Nanobody recognition of a YCII-related domain-containing protein

A helical surface that mixes hydrocarbon with charged and amide groups poses a chemical problem: a binder must cover the nonpolar parts without leaving polar ones stripped of water and unpaired. In this study a nanobody faced such a site on a YCII-related domain-containing protein. All structures and binding effects described here were predicted by computation rather than measured.

Target sequence: MFIANLKYKKSLEEVNKVLESHLEYLDKYYKKGKFICSGRRFFPEMGGIILFNSDNLEEAKKIMYEDPFYTEEIADYEIIEFEAKIYDEKFSDFLISK

Starting nanobody: QVQLVESGGGLVQAGGSLRLSCAASGSISDFILLGWYRQAPGKQRELVAAISFLKVPTYADSVKGRFTLSRDNAKNTVYLQMNSLKPEDTAVYYCNVWLRRGYWGQGTQVTVSS

The predicted pose of the binder on its target:
């Protein structure tokens, strides 16, 4: 299971110009069952977070490199792989790789 | 499913004004993105005006100072006031609304005659 930490490196105006394309990209991967949750990161600084499933780190990187925020240099990406060992019962449906 | 109904397009002479409306079938108060895009024949769709949850409005350079994005949350409606229209503004205009999902209007034709 993966987390992508996105750190904005351009102004919020530049973010907004690419935001629709980014939302279409997110919708694509939600429909594929890969993305679980995403939103605005407030701390340590303004950015984004994507929680997602991928088969391995190489596929995870490939998925992140498709993001319009990556290709338009809107954000820097930190990819974190972790194992979901302890979780709420309502979360269990997201542990199935697609 | 949210439905979008666009209105206010048509034919206008250069220097004229139009107001586009996009009525949503549900609440827009928790929006991620509200905006207007346009596509001229043989061109790619381009941003005209948008506001995101980041609360910063963005306009294309070509329309800045002439077009104004606004909304009425009570009516679940997004507006585009277009002033000082030019022939190069001729395009199909699309409303785009992102709530939890993205919705596009059917498009409304704006034609500006010289």

Numbering is sequential along each chain and follows no antibody scheme. In the starting model, the binder's CDR1 residues I32 and L33 and its CDR3 residue W98 gathered around target L23. In CDR2, S52, T58 and the V56 backbone hydrogen-bonded to target N16, while F53 and L54 lay against target R40 and L12, respectively. The binder's framework also took part, with Y37, R45 and W104 meeting target E20, and L47 meeting target K17. Each mutant was made from, and compared with, the best design so far, called the parent sequence.

1. L33→F, in CDR1, was predicted to help binding. The leucine had touched target E20 and L23, whereas the phenylalanine lay against target L19 and E20. Binder T58 also gained a hydrogen bond to the backbone of target E13. Either the new nonpolar contact or a better seating of CDR2 may have supplied the benefit. The mutation was carried forward.

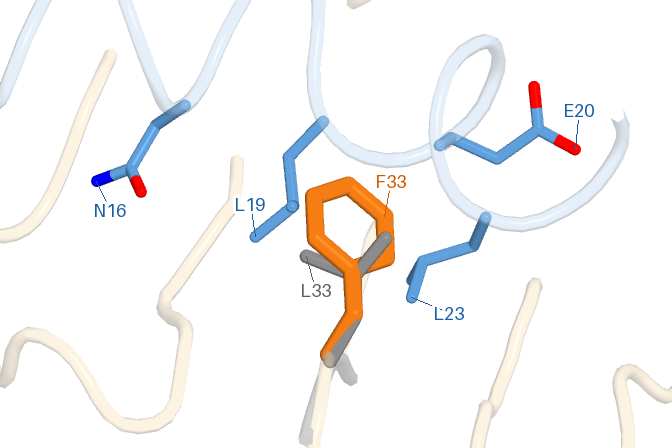
L33→F, with the old side chain in gray, the new one in orange, and target N16, L19, E20 and L23 in blue. In every panel, a dashed line is a polar contact in that particular model; a bond that most other predictions lack is treated as absent in the text.

2. Following N96→K in CDR3, the complex showed greatly impaired binding in the model. The asparagine had only grazed target E20, and the lysine formed a salt bridge with it. However, binder W104 lost its packing against that glutamate, and binder L47 left target K17. The ion pair apparently did not repay the cost of fitting a long, charged side chain here.

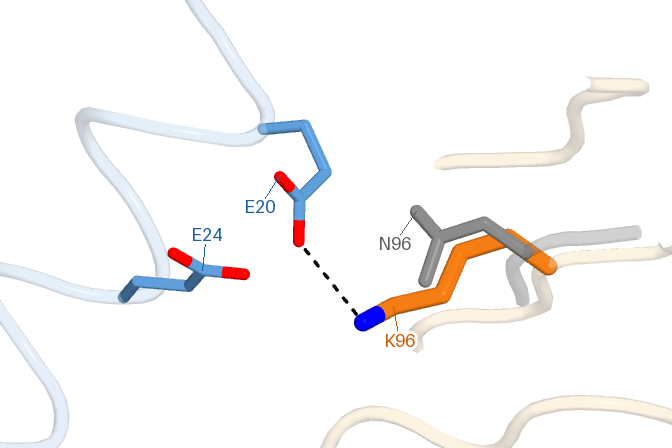
N96→K beside target E20 and E24.

3. W98→K, in CDR3, gave a binder predicted to be far poorer than the parent sequence. The tryptophan had spread across target L23, E24 and D27, but the mutant could not be placed reliably on the target. A flexible, charged chain was presumably no substitute for the broad ring, even with acidic residues nearby.

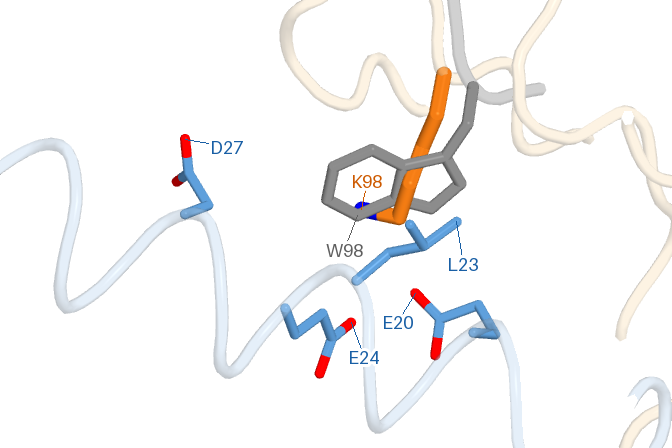
W98→K with target E20, L23, E24 and D27.

4. The mutant combining F33→L in CDR1, P57→F in CDR2 and N96→L in CDR3 was predicted to gain affinity. The restored L33 touched target L19, E20 and L23, and L96 settled against target E20, which the asparagine had scarcely reached. F57 brushed target E13 and N16, where the proline had made no lasting contact, while binder L54 lost target V15. Fuller packing around target E20 was a plausible cause, although no single mutation could be credited. This mutant became the parent sequence.

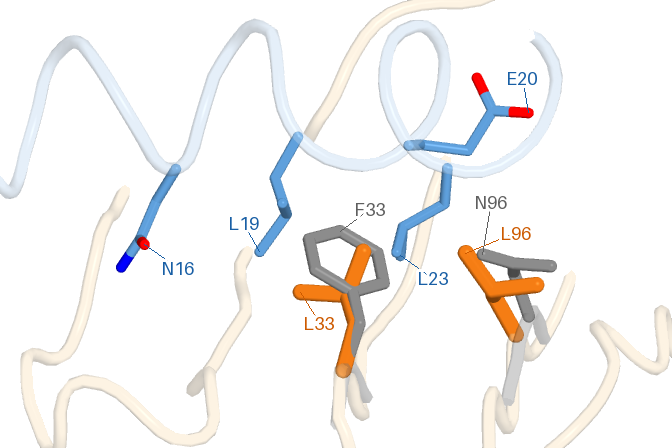
F33→L and N96→L with target N16, L19, E20 and L23.

5. S52→H, F57→N and T58→R, all in CDR2, were together computed to hurt binding severely. S52 and T58 had both hydrogen-bonded to target N16, with F57 at the fringe of the site. No dependable arrangement of the mutant complex emerged. Replacing two small hydroxyl residues with bulky ones may have crowded the target helix, but the three effects could not be separated.

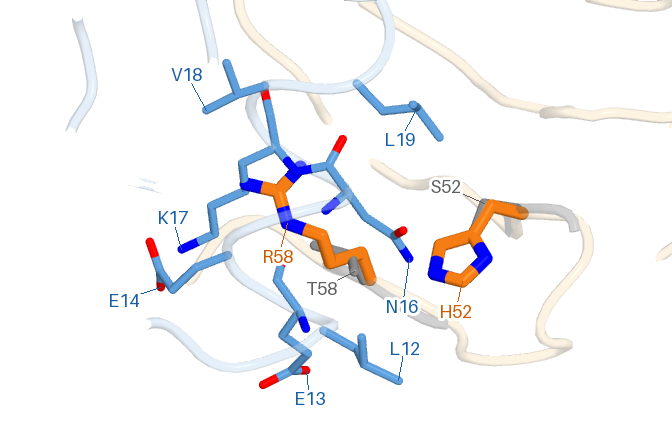
T58→R and S52→H, with the mutant laid onto the pose of the parent sequence near target E13, N16, K17 and L19.

6. Following W98→I, predicted binding fell sharply. Isoleucine kept the contact with target L23 but not E24. Binder L33 also lost target L19 and L23, and binder L47 lost target K17. New contacts from CDR2 to target V15 and R40 did not compensate, suggesting that the large ring had supported packing beyond its own position.

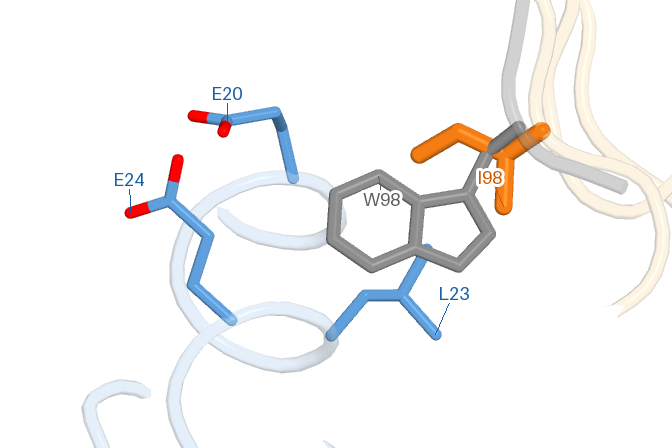
W98→I beside target E20, L23 and E24.

7. With T58→N, the binder was modelled as much poorer than the parent sequence. Threonine had hydrogen-bonded to target N16 and the backbone of target E13, while fitting against both and against target K17. Asparagine merely rested on target N16, and although some contacts formed elsewhere, those of binder L33, L47 and V56 with target L19, K17 and L12, respectively, disappeared. Polarity alone seemed insufficient without the geometry of threonine.

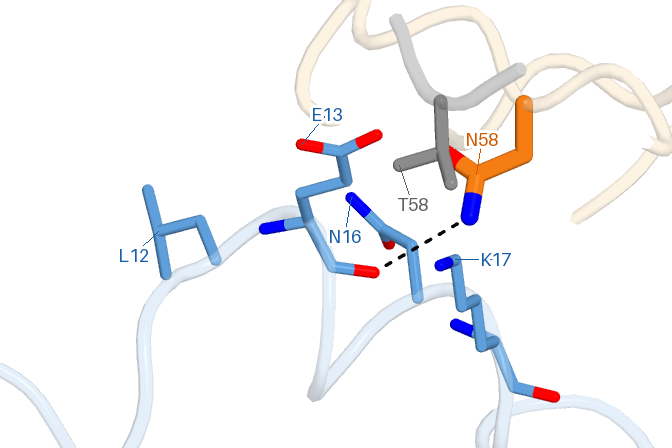
T58→N with target L12, E13, N16 and K17.

8. The T58→K mutant was expected to lose much of its affinity. The threonine hydroxyl was gone from beside target E13 and N16, and the calculation found no convincing bound orientation. A lysine might have seemed a natural partner for the glutamate, but this position probably lay too close to the helix for a long side chain.

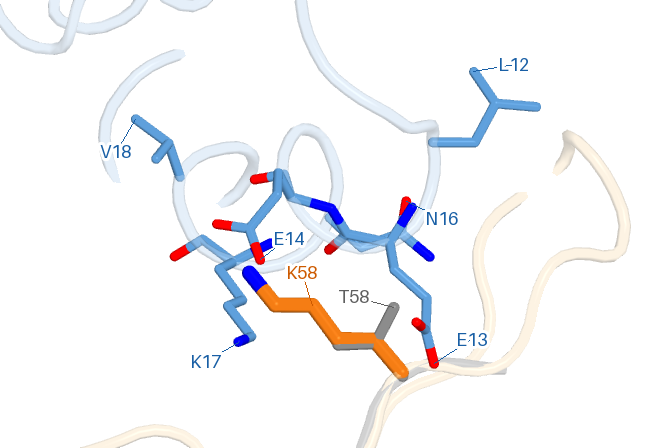
T58→K, with the mutant superimposed on the pose of the parent sequence near target E13, E14, N16 and K17.

9. L33→R was predicted to hurt binding badly. Leucine had lain against target L19, E20 and L23, whereas the placement of the arginine mutant was too uncertain to interpret. Any attraction to the glutamate was probably outweighed by the cost of putting a charge beside the target's leucines, where both leucine and phenylalanine had been accommodated.

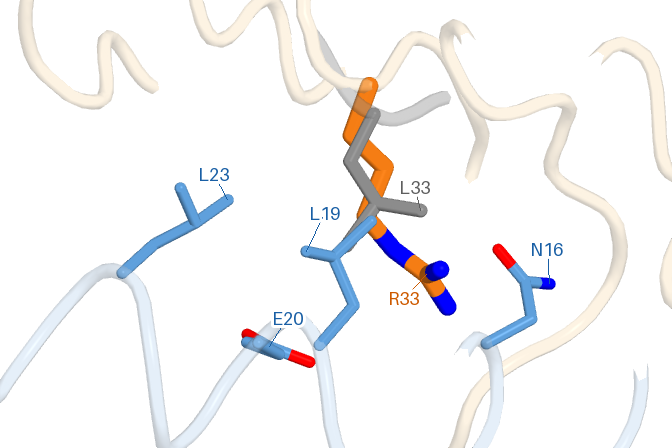
L33→R with target N16, L19, E20 and L23.

10. Following S52→P, the complex showed much weaker computed binding. Proline touched target N16 but could not reproduce the serine's hydrogen bond. Binder V56 also lost target L12, and binder T58 lost its bond to the backbone of target E13, so the rigid ring may have disturbed the wider loop.

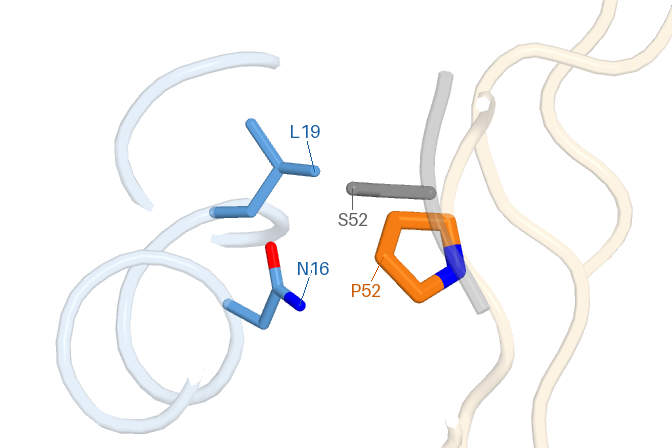
S52→P beside target N16 and L19.

11. W98→Y made a poorer predicted binder than the parent sequence. Tyrosine stayed against target L23 and added a hydrogen bond to its backbone, but gave up the tryptophan's contact with target E24. The penalty was milder than with isoleucine or lysine, consistent with a smaller aromatic ring partly replacing the indole.

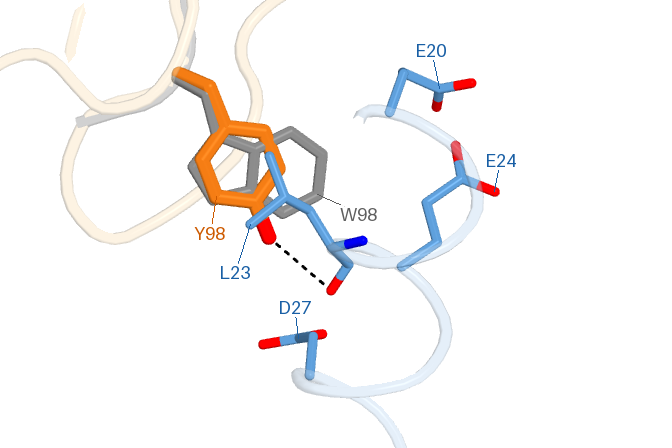
W98→Y with target E20, L23, E24 and D27.

12. The F57→M mutant was predicted to keep roughly the affinity of the parent sequence. Like phenylalanine, methionine only skimmed target E13 and N16, and the loss of contact between binder L47 and target K17 carried no evident cost. The mutation was not adopted.

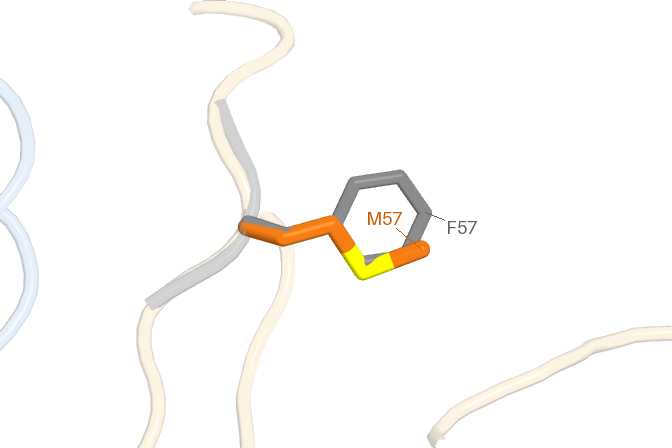
F57→M, with no target residue close enough to be drawn.

13. F57→Y seemed not to matter for modelled binding. Tyrosine made the same glancing approach to target E13 and N16, and binder L47 again left target K17. This side chain was probably too peripheral for an added hydroxyl to count, and F57 was retained.

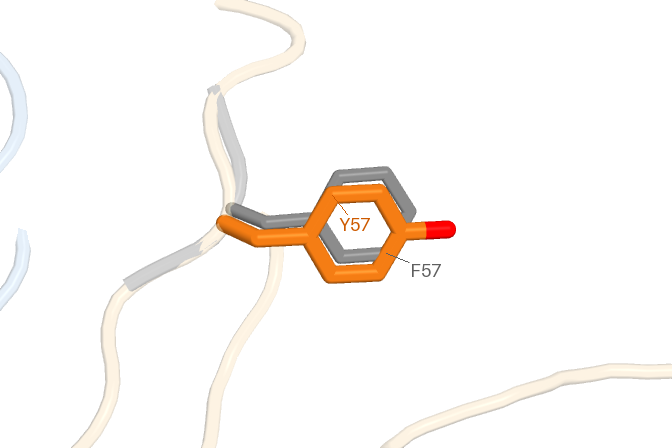
F57→Y, with no target residue near enough to appear.

14. Following L54→F in CDR2, the complex showed improved predicted binding. Leucine had reached target L12 and R40. Phenylalanine kept both and extended to target Y8, V15 and M46, while binder F53 gained a backbone hydrogen bond to target R40. The larger ring appeared to fill a mostly nonpolar recess where helix, strand and loop residues met. This mutant became the parent sequence.

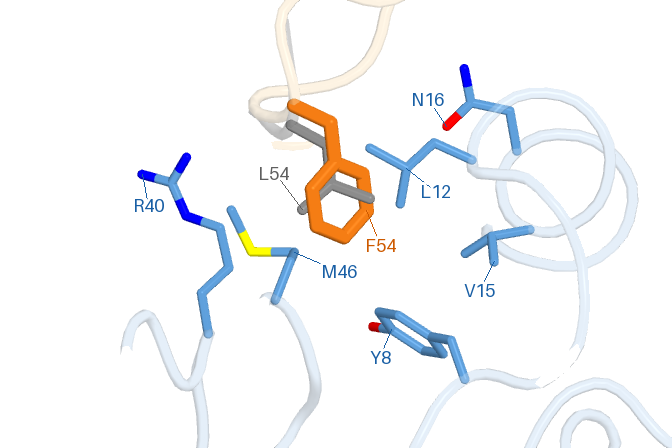
L54→F among target Y8, L12, V15, N16, R40 and M46.

15. With F53→D in CDR2, the binder was computed to be poorer than the parent sequence. The backbone hydrogen bond to target R40 survived, but packing against the arginine was lost and no salt bridge replaced it. Binder F54 and L47 also lost target V15 and K17, respectively. The arginine seemed better served by an aromatic face than by a short acidic side chain.

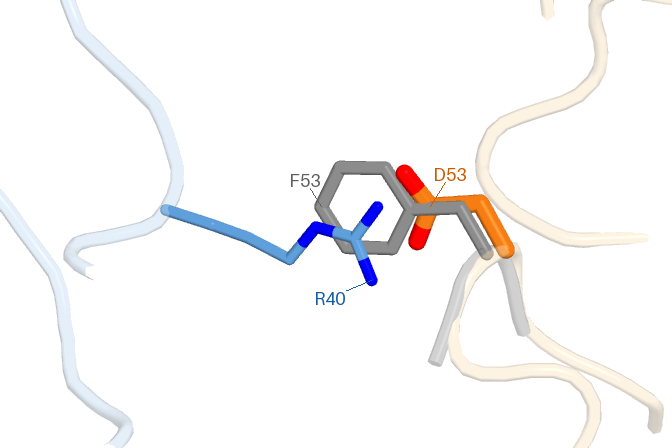
F53→D beside target R40.

16. The mutant carrying I32→L in CDR1 with S52→N and F54→Y in CDR2 was predicted to lose a great deal of affinity. L32 still touched target L23, and N52 still hydrogen-bonded to target N16. Y54 kept the ring's contacts except target V15, and binder F53 lost its backbone bond to target R40. Extra bulk at position 52 or a hydroxyl in the recess might have been responsible, but these modest contact changes did not fully explain so large a loss.

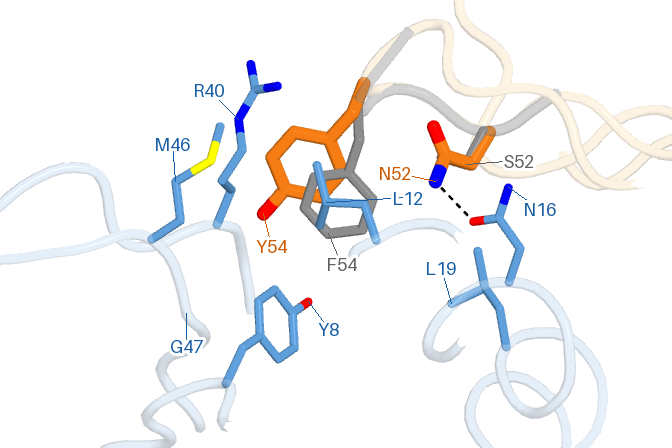
F54→Y and S52→N with target Y8, L12, N16, L19, R40 and M46.

17. F57→I in CDR2, combined with L96→N and G102→S in CDR3, greatly hurt binding in the model. Position 57 remained marginal, and position 102 had no stable contact before or after. N96 gave up the leucine's contact with target E20, which binder W104 also lost. Binder L47 left target K17, although W98 gained target D27. Thinner packing around target E20 was a possible cause, but the other mutations may have altered the loops.

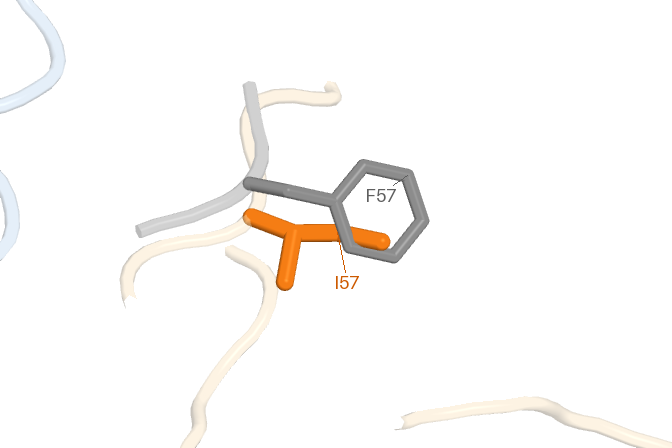
F57→I, with no target residue within drawing distance.

18. Following L96→V, the complex showed impaired predicted binding. The shorter valine no longer held contact with target E20, and binder L33 slipped away from target L23. This single mutation suggested that position 96 needed the reach of leucine as well as its nonpolar character.

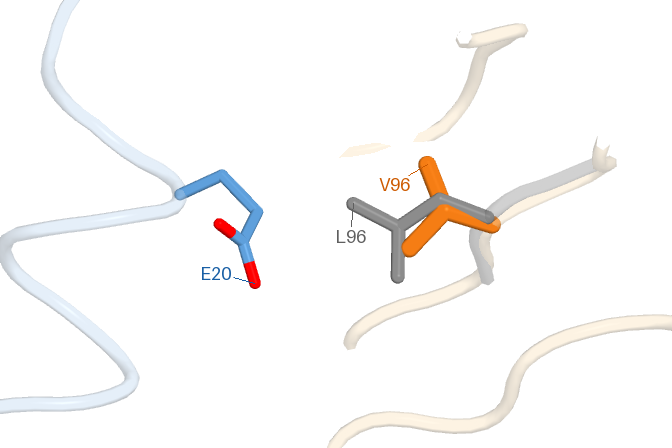
L96→V beside target E20.

19. S52→A gave a binder expected to be far poorer than the parent sequence. Alanine touched target N16 without hydrogen-bonding to it. Binder F53 lost its backbone bond to target R40, and F54 lost target Y8 and V15. A new contact from F53 to target L19 and a salt bridge from binder D61 to target K17 did not compensate. The serine hydroxyl probably helped to position the neighboring aromatic residues.

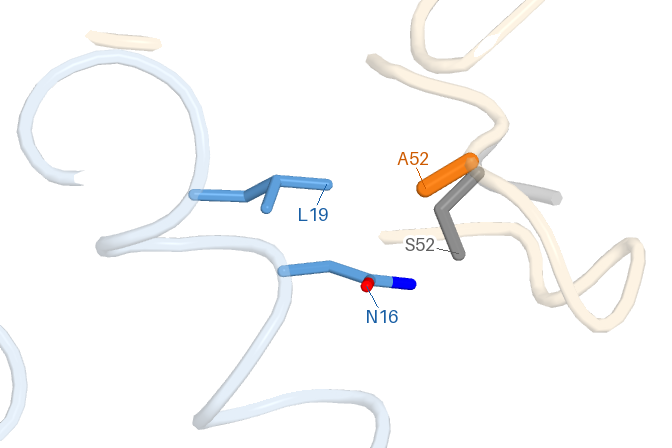
S52→A with target N16 and L19.

The best design overall was mutant 14, which differed from the start by L54→F, P57→F and N96→L. It was predicted to bind far better than the starting nanobody, and its interface was modelled with confidence.

Final sequence: QVQLVESGGGLVQAGGSLRLSCAASGSISDFILLGWYRQAPGKQRELVAAISFFKVFTYADSVKGRFTLSRDNAKNTVYLQMNSLKPEDTAVYYCLVWLRRGYWGQGTQVTVSS

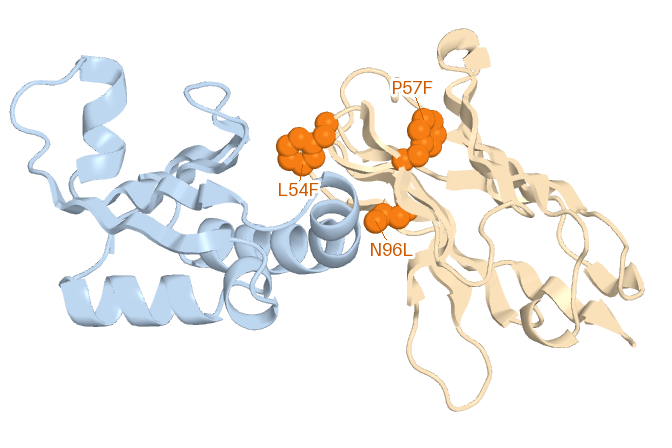
The whole final complex, with the target in pale blue, the binder in pale orange, and side chains that differ from the start as orange spheres.

The predictions favored a binder with small hydrogen-bonding residues at the target helix and well-fitted nonpolar residues around them. Binder S52 and T58 supplied the polar anchor at target N16 and the E13 backbone, and every replacement tried there came with a large predicted loss. Phenylalanine was favored at binder position 54, among target Y8, L12, V15 and M46, and at position 53, against target R40. Farther along the helix, the preferred binder residues were tryptophan at 98 over target L23 and E24, leucine at 96 against target E20, and a hydrophobe at 33 beside target L19. Binder position 57 accepted phenylalanine, methionine or tyrosine about equally.

The predictions argued against shrinking the side chains at binder positions 96 and 98, and against removing the hydroxyls at 52 and 58. They also disfavored adding charges simply to match those on the target, since every charged substitution tried fared worse, even when a salt bridge formed.